# Mutating a nanobody against an Asp23/Gls24 family protein

The target is an Asp23/Gls24 family envelope stress response protein from the Terrabacteria group.

Target sequence: MTELNVDGMALAPGVVETIVSIAANEVEGVACIGPSTTSGLRSVFGSKPTTQGIEITVGEDDKLQISIRVDVYYGFVLPDLAASIRQAISDAVTSQVGIPVGAVDVYIDGMQFAR

Starting nanobody, numbered sequentially along the chain: QVQLVESGGGLVQAGGSLRLSCAASGSISIILAMGWYRQAPGKQRELVAAIIYSGSTNYADSVKGRFTISRDNAKNTVYLQMNSLKPGDTAVYYCNLNAIVGSGSYAYWGQGTQVTVSS

The two are predicted to dock like this:
Amino acid sequence: MTELNVDGMALAPGVVETIVSIAANEVEGVACIGPSTTSGLRSVFGSKPTTQGIEITVGEDDKLQISIRVDVYYGFVLPDLAASIRQAISDAVTSQVGIPVGAVDVYIDGMQFAR
Amino acid sequence: QVQLVESGGGLVQAGGSLRLSCAASGSISIILAMGWYRQAPGKQRELVAAIIYSGSTNYADSVKGRFTISRDNAKNTVYLQMNSLKPGDTAVYYCNLNAIVGSGSYAYWGQGTQVTVSS
């Protein structure tokens, strides 16, 4: 059981991130989560591949503010895919954590062809 | 405000060749992918060829070995070399751009260029 309230938003490390990761990966079209890889974009230094790609904060309205970076497969309609990812994350977090989600910002940082 | 300018379509006899060009302009932060789709009357739009930023390419089975996609990154331009054209290649060909613009990721489409392959 997660103890959650406005003043006690000290979630166990990685719990919400794990829920977000699972939900995002289940959306058709998501290739992986995290900073861009060797196929990634925007990284001048080719940032080391990490599993960091999910940031969660508590907003001023006491709702979760979630941002996620994803690589996606080519051939999907990006606004629709982003909306599906947002909805999947919001549904999973609301149902499993029980804290309202204020926003889910989806950043599509890379693209792959499906194999 | 991103614009795509397509060129190179037209009428050609079966067995002939055409080269399509599509130049992207505007305030683009990163091009994720460029490609070509086509739509024949009464059919759904289908992927013909795409190139992602890494240089990897993908082709529809129906055009493999006949069509080649390439790009000129300095000009933000993608090309489709279409060889050994068949009447079944007749369609409107659309350029597609997937790009990061400002903080968002967006898809853009050209207005289309007609390719007609006569027998």
């Amino acid at each position: 059981m997660t103890e959650l309230n406005v003043d006690g938003m000290a979630l166990a490390p990685g719990v919400v991130e794990t829920i977000v990761s699972i939900a995002a990966n289940e959306v058709e079209g998501v290739a992986c989560i995290g900073p861009s890889t060797t196929s990634g974009l925007r990284s001048v230094f080719g940032s080391k591949p990490t599993t960091q790609g999910i940031e969660i904060t508590v907003g001023e309205d006491d709702k979760l503010q979630i941002s996620i970076r994803v690589d996606v497969y080519y051939g999907f309609v990006l606004p629709d895919l982003a909306a599906s990812i947002r909805q999947a994350i919001s549904d999973a977090v609301t149902s499993q954590v029980g804290i309202p989600v204020g926003a889910v910002d989806v950043y599509i940082d890379g693209m792959q062809f499906a194999r | 405000q991103v614009q795509l300018v397509e060129s190179g379509g037209g009428l050609v006899q079966a067995g002939g060749s055409l080269r399509l060009s599509c130049a992207a302009s505007g305030s683009i932060s990163i091009i994720l992918a460029m490609g070509w789709y086509r739509q024949a009357p009464g059919k759904q739009r289908e992927l013909v060829a795409a190139i992602i930023y890494s240089g990897s390419t993908n082709y529809a089975d129906s055009v493999k070995g006949r069509f080649t996609i390439s790009r000129d990154n300095a000009k933000n331009t993608v090309y489709l070399q279409m060889n050994s054209l068949k009447p079944g290649d007749t369609a409107v060909y659309y350029c597609n751009l997937n790009a990061i613009v400002g903080s968002g990721s967006y898809a853009y489409w050209g207005q289309g260029t007609q390719v007609t392959v006569s027998s």

The structures and effects described here are predictions from a structural model, and none has been verified by experiment.

## Leu32Glu

Introduce Leu32Glu into the binder's CDR1 and what you get is a predicted decline in binding. The model cannot place either the starting design or this candidate on the target with confidence, so contacts do not explain the difference. The starting design remains the best so far.

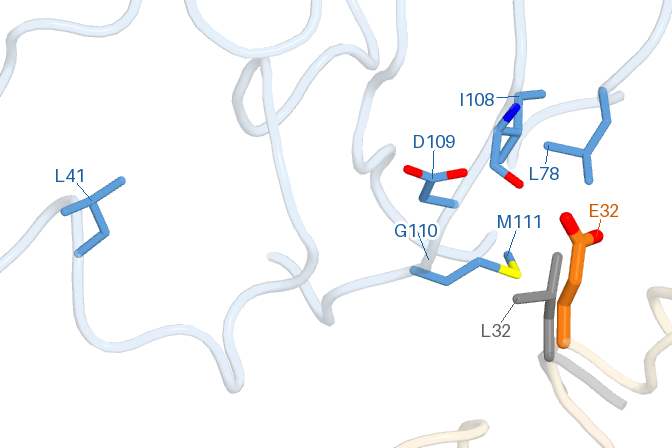
Leu32Glu near target Leu78 and Ile108 to Met111, with the old side chain in gray, the new one in orange and target residues in blue. Each close-up shows one of several predicted models, with close polar atoms joined by dashes; a bond that most other predictions lack is treated as absent in the text.

## Tyr53His

Let's talk about Tyr53His, in CDR2. It is predicted to help binding greatly. Where the starting design has no reliable placement, His53 now rests against target Gly110 and hydrogen-bonds to the backbone of Met111. The smaller ring may fit closer to this strand, bringing a polar group within reach of the main chain. This becomes the best design so far, and His53 is carried forward.

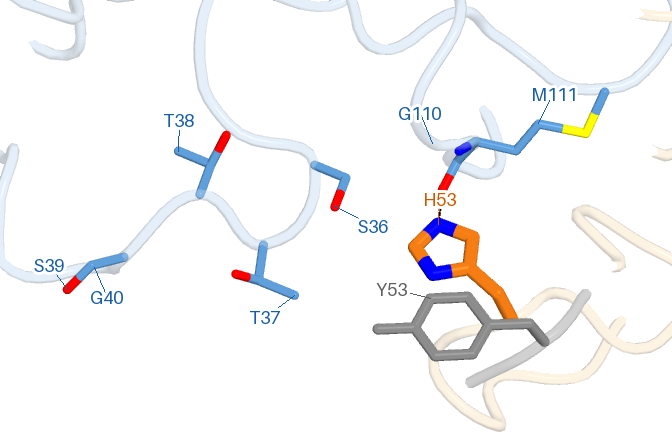
Tyr53His with target Ser36 to Gly40, Gly110 and Met111.

## Leu32Pro

What Leu32Pro does, basically, is sharply reduce predicted binding. In the best design so far, Leu32 lies against target Gly110 and Met111; with proline, no dependable pose emerges. Proline lacks leucine's reach and restricts the backbone, either of which could spoil the fit of CDR1. Leu32 stays.

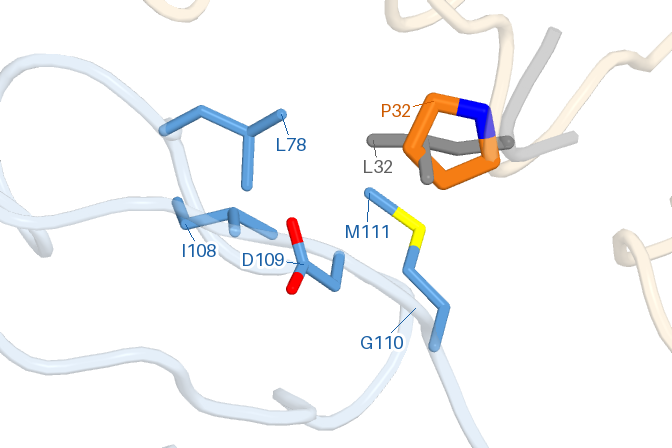
Leu32Pro with target Leu78 and Ile108 to Met111.

## Ser56Trp

Predicted binding to the target after Ser56Trp: reduced. Ser56, in CDR2, sits against target Phe113, whereas the tryptophan meets target Glu3 and Val6 in a different pose. The bulky ring probably cannot fit where serine does, and its new contacts do not appear to compensate. Ser56 is retained.

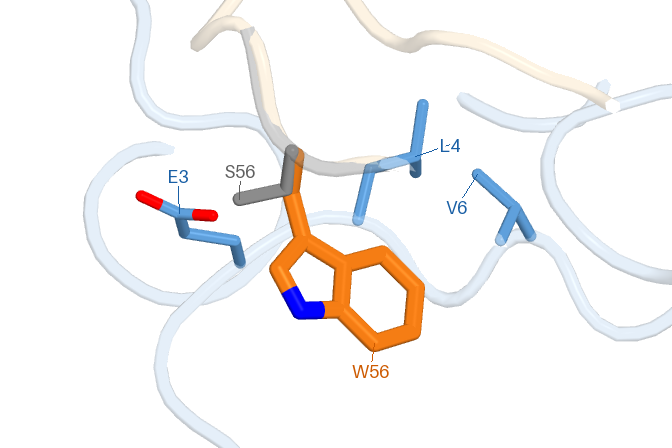
Ser56Trp with target Glu3, Leu4 and Val6, the old binder laid onto the new pose.

## Ile52Val

Bearing the Ile52Val substitution, the binder is expected to bind the target much less strongly. Ile52, in CDR2, spans target Met111, Gln112 and Phe113, and with valine the model no longer settles on a pose. Valine is just a methylene group smaller, which suggests that this stretch of the target needs isoleucine's full nonpolar reach. Ile52 is kept.

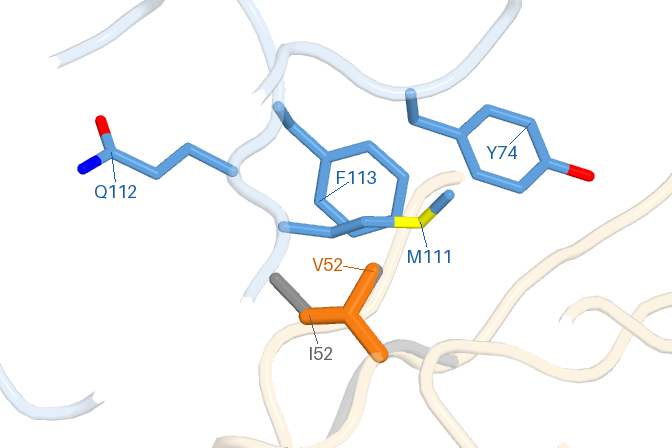
Ile52Val with target Tyr74, Met111, Gln112 and Phe113, the variant laid onto the earlier design's pose.

## Tyr106Arg

Introduce Tyr106Arg into CDR3 and what you get is a steep decline in predicted binding. Tyr106 only grazes target Leu78, yet replacing its ring with a flexible, charged chain leaves the binder's placement uncertain. So light a contact does not account for so large an effect. The mutation is dropped.

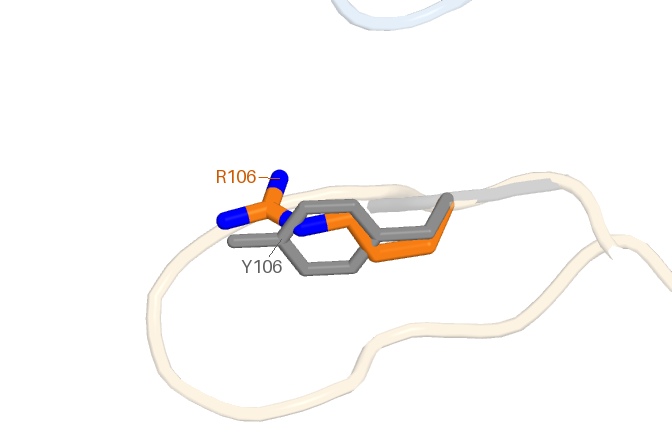
Tyr106Arg, with the variant laid onto the earlier design's pose and no target residue close enough to draw.

## Tyr106Gln

Let's talk about Tyr106Gln. It badly hurts predicted binding. The tyrosine's glancing contact with target Leu78 again gives way to an unreliable pose. Glutamine is neutral, so arginine's charge is unlikely to be the whole story at this position. Both replacements remove an aromatic ring, which may help hold CDR3 in shape. Tyr106 stays.

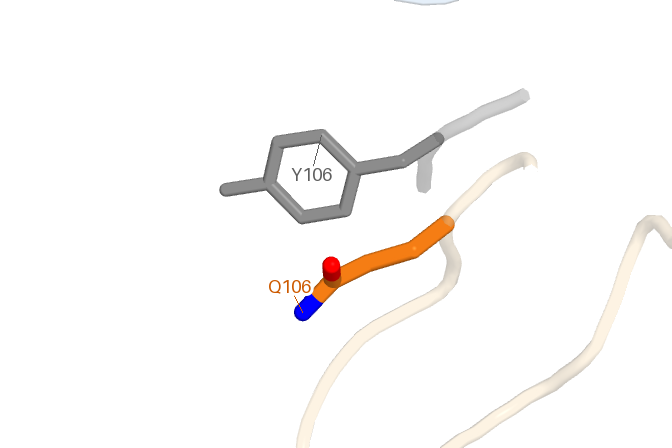
Tyr106Gln, with no target residue near enough to be shown.

## Asn98Ile

What Asn98Ile does, basically, is boost predicted binding. Asn98, in CDR3, lies against target Leu78 and Met111, while isoleucine nestles against Tyr74 and Met111. These neighbors are largely hydrophobic, so a hydrocarbon side chain plausibly suits them better than an amide that must shed water to fit. The candidate, carrying His53 and Ile98, becomes the best design so far.

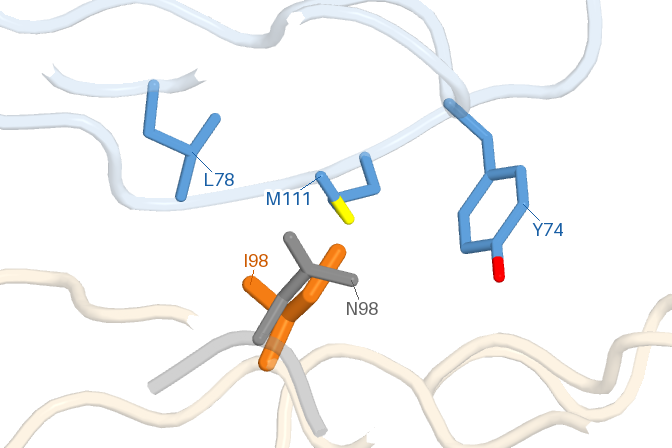
Asn98Ile among target Tyr74, Leu78 and Met111.

## Leu32Ile

Predicted binding to the target after Leu32Ile: greatly reduced. Leu32 touches target Met111 in the best design so far, but its isomer yields no trustworthy pose. Isoleucine is similarly hydrophobic but branches closer to the backbone. Together with the glutamate and proline results, this suggests that the position depends on leucine's shape as well as its nonpolar character. Leu32 is retained.

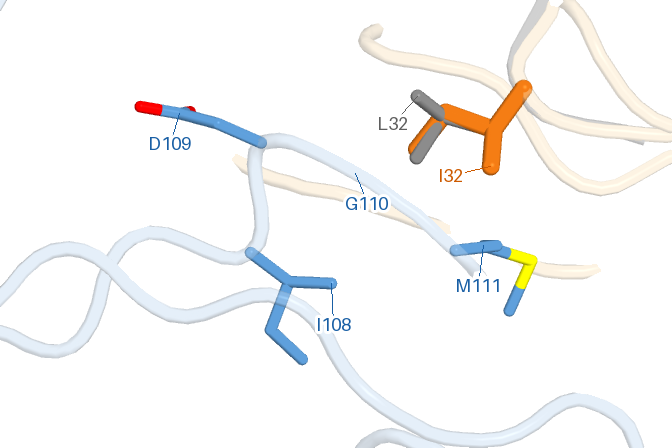
Leu32Ile with target Ile108 to Met111, the variant laid onto the earlier design's pose.

## Asn58Ala

Bearing the Asn58Ala substitution, the binder is predicted to bind the target much less strongly. Asn58, in CDR2, leans on target Phe113, while alanine makes no lasting contact. The pose also shifts, separating binder Tyr37 from target Tyr74 and binder Ile52 from target Met111. In this design, the longer side chain may help steady the wider interface. Asn58 stays.

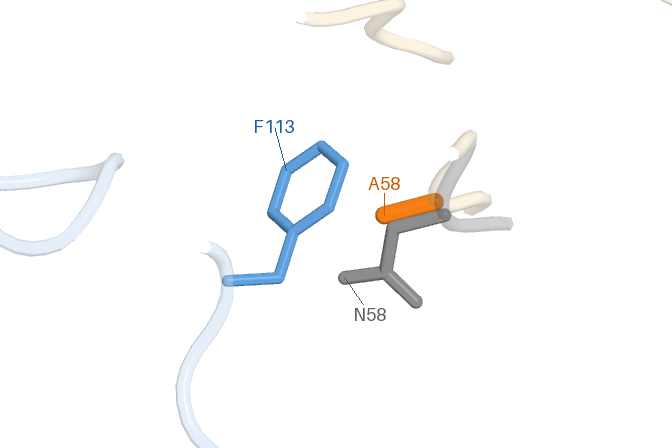
Asn58Ala beside target Phe113.

## Ile100Asn

Introduce Ile100Asn into CDR3 and what you get is a predicted improvement in binding. Ile100 merely brushes target Ile108 and Asp109, whereas asparagine hydrogen-bonds to the backbone of Ile108. An amide likely makes better use of this accessible main chain than a hydrocarbon can.

Other contacts rearrange too. Binder Ser105 gives up its own hydrogen bond to the Ile108 backbone and instead rests against target Leu78 and Ile108. Binder Leu32 regains target Gly110, while binder Tyr37 loses its packing against target Tyr74. The gain may therefore reflect the overall fit as well as the new bond. Asn100 joins His53 and Ile98 in the best design so far.

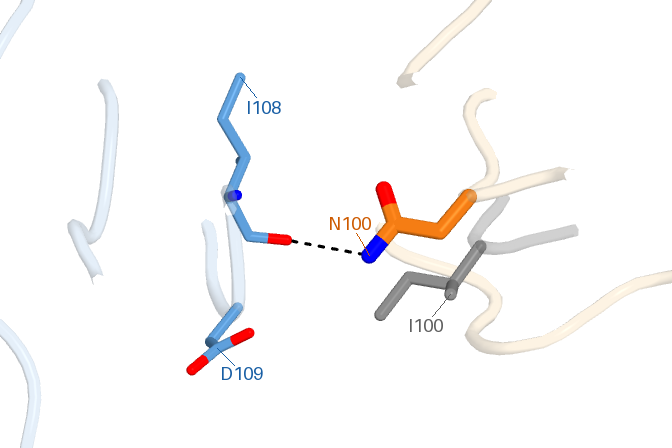
Ile100Asn beside target Ile108 and Asp109.

## Ala33Val

Let's talk about Ala33Val, in CDR1. It is predicted to hurt binding severely. Ala33 is tucked against target Tyr74, and with valine the model finds no convincing placement. There may be room for only a methyl group beside that ring, so even modest extra bulk would crowd it. Ala33 is kept.

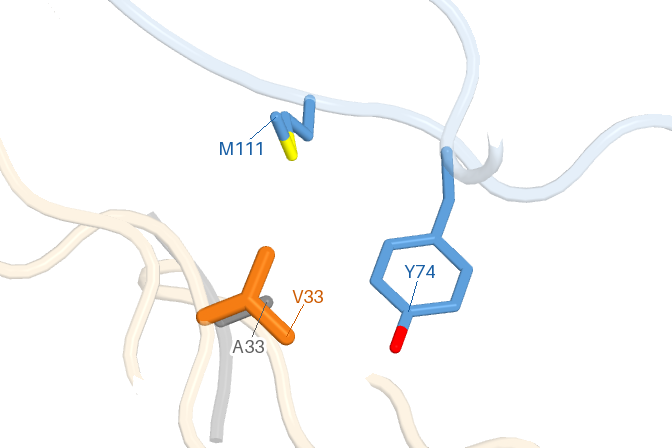
Ala33Val with target Tyr74 and Met111.

## Asn58Ala alongside Asn100

What Asn58Ala does in this background, basically, is leave predicted binding about as it was. Alanine now keeps the contact that asparagine makes with target Phe113. This candidate differs from the earlier Asn58Ala candidate only by Ile100Asn, so Asn100 may steady the pose enough to make the longer side chain dispensable. A mutation's effect can thus depend on the rest of the binder. With no clear gain, Asn58 is retained.

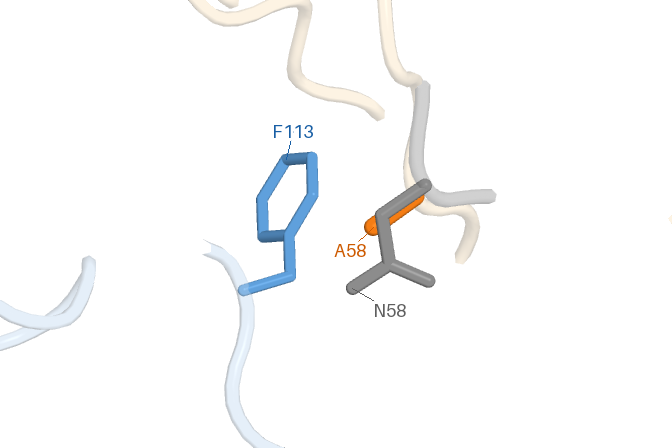
Asn58Ala next to target Phe113.

## Ala50Met

Predicted binding to the target after Ala50Met: sharply reduced. Ala50, in CDR2, touches both target Tyr74 and Phe113, while methionine keeps only Tyr74. Although methionine generally pairs well with aromatic rings, it is probably too long for this space and keeps Phe113 from settling against the binder. Ala50 stays.

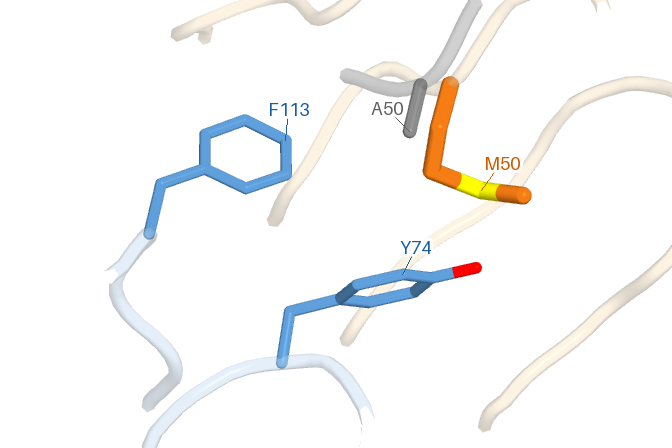
Ala50Met with target Tyr74 and Phe113.

## Ser29Gly

Bearing the Ser29Gly substitution, the binder is expected to bind the target with essentially unchanged strength. Neither serine nor glycine at this CDR1 position makes a persistent contact with the target, which probably explains why removing the side chain matters so little. The mutation is not carried forward.

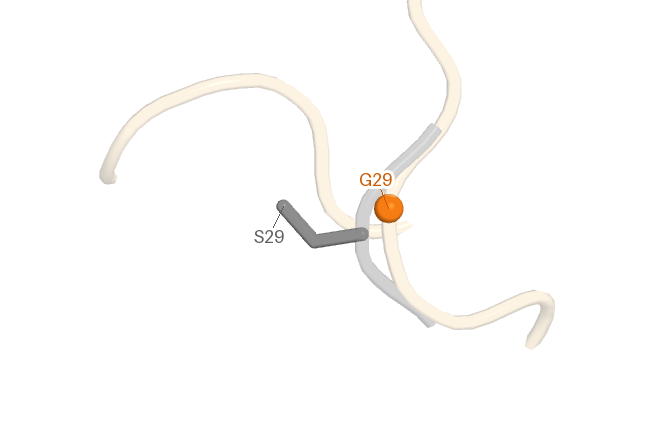
Ser29Gly, with no target residue close enough to draw.

## Ala33Lys

Introduce Ala33Lys and what you get is a large predicted decline in binding. Alanine's contact with target Tyr74 gives way to a pose the model cannot pin down. Burying lysine's charge could be costly, but neutral valine also fares poorly here, so excess size is the simpler explanation for both. Ala33 is retained.

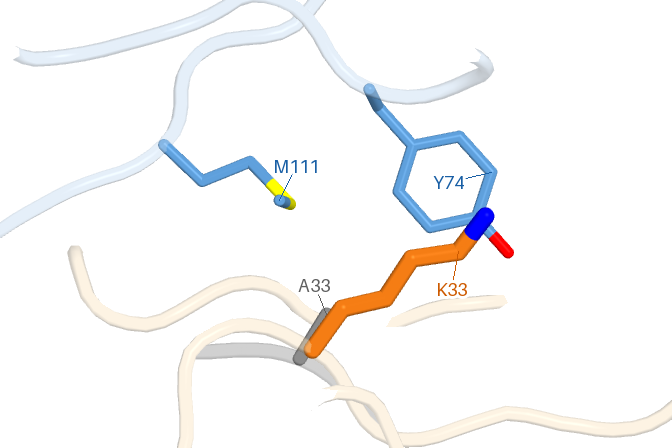
Ala33Lys with target Tyr74 and Met111, the variant laid onto the earlier design's pose.

## The resulting design

The best design overall carries Tyr53His, Asn98Ile and Ile100Asn. It is predicted to bind far better than the starting nanobody, although confidence in its modelled interface is only moderate.

Final sequence: QVQLVESGGGLVQAGGSLRLSCAASGSISIILAMGWYRQAPGKQRELVAAIIHSGSTNYADSVKGRFTISRDNAKNTVYLQMNSLKPGDTAVYYCNLIANVGSGSYAYWGQGTQVTVSS

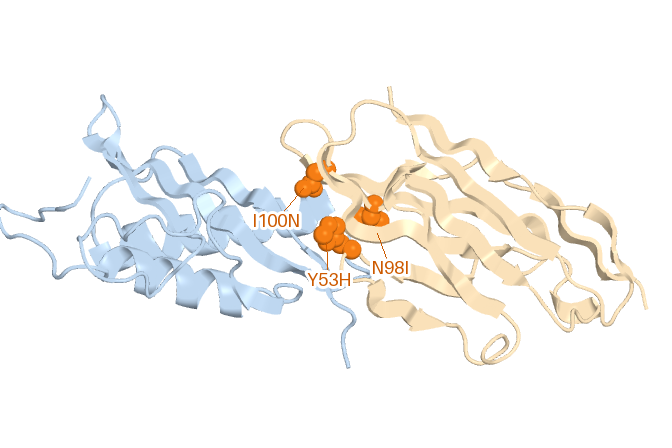
The whole final complex, with the target in pale blue, the binder in pale orange and the side chains that differ from the start as orange spheres.

## What this target wants from a binder

The predictions favor a binder that fits closely along target Ile108 to Phe113, mostly strand, and also covers the loop residue Tyr74 and the helical Leu78 and Pro79.

Around target Met111, they favor nonpolar side chains of the right shape. Binder Leu32 covers Gly110 and Met111, Ile52 spans Met111 to Phe113, and Ile98 reaches Tyr74, Leu78 and Met111 in the final model. Even conservative swaps at positions 32 and 52 are predicted to be costly.

Beside the target's aromatic rings, they favor small residues: binder Ala33 at Tyr74, Ser56 at Phe113 and Ala50 against both. The binder's framework also engages Tyr74, through a hydrogen bond from Tyr37 and nonpolar contact from Leu47. Position 58, next to Phe113, accepts asparagine or, with Asn100 present, alanine.

Near the target's backbone, they favor polar side chains. Binder Asn100 hydrogen-bonds to the main chain of Ile108. His53 brings a large predicted gain, though the bond to Met111 seen on its introduction is not among the final model's contacts. On the helical side, binder Ser105 touches Leu78 as well as Ile108, and Tyr106 ends up against Pro79.

The predictions argue against adding bulk at binder positions 33, 50 and 56, reshaping Leu32, shortening Ile52, or trading the ring of Tyr106 for a flexible polar chain.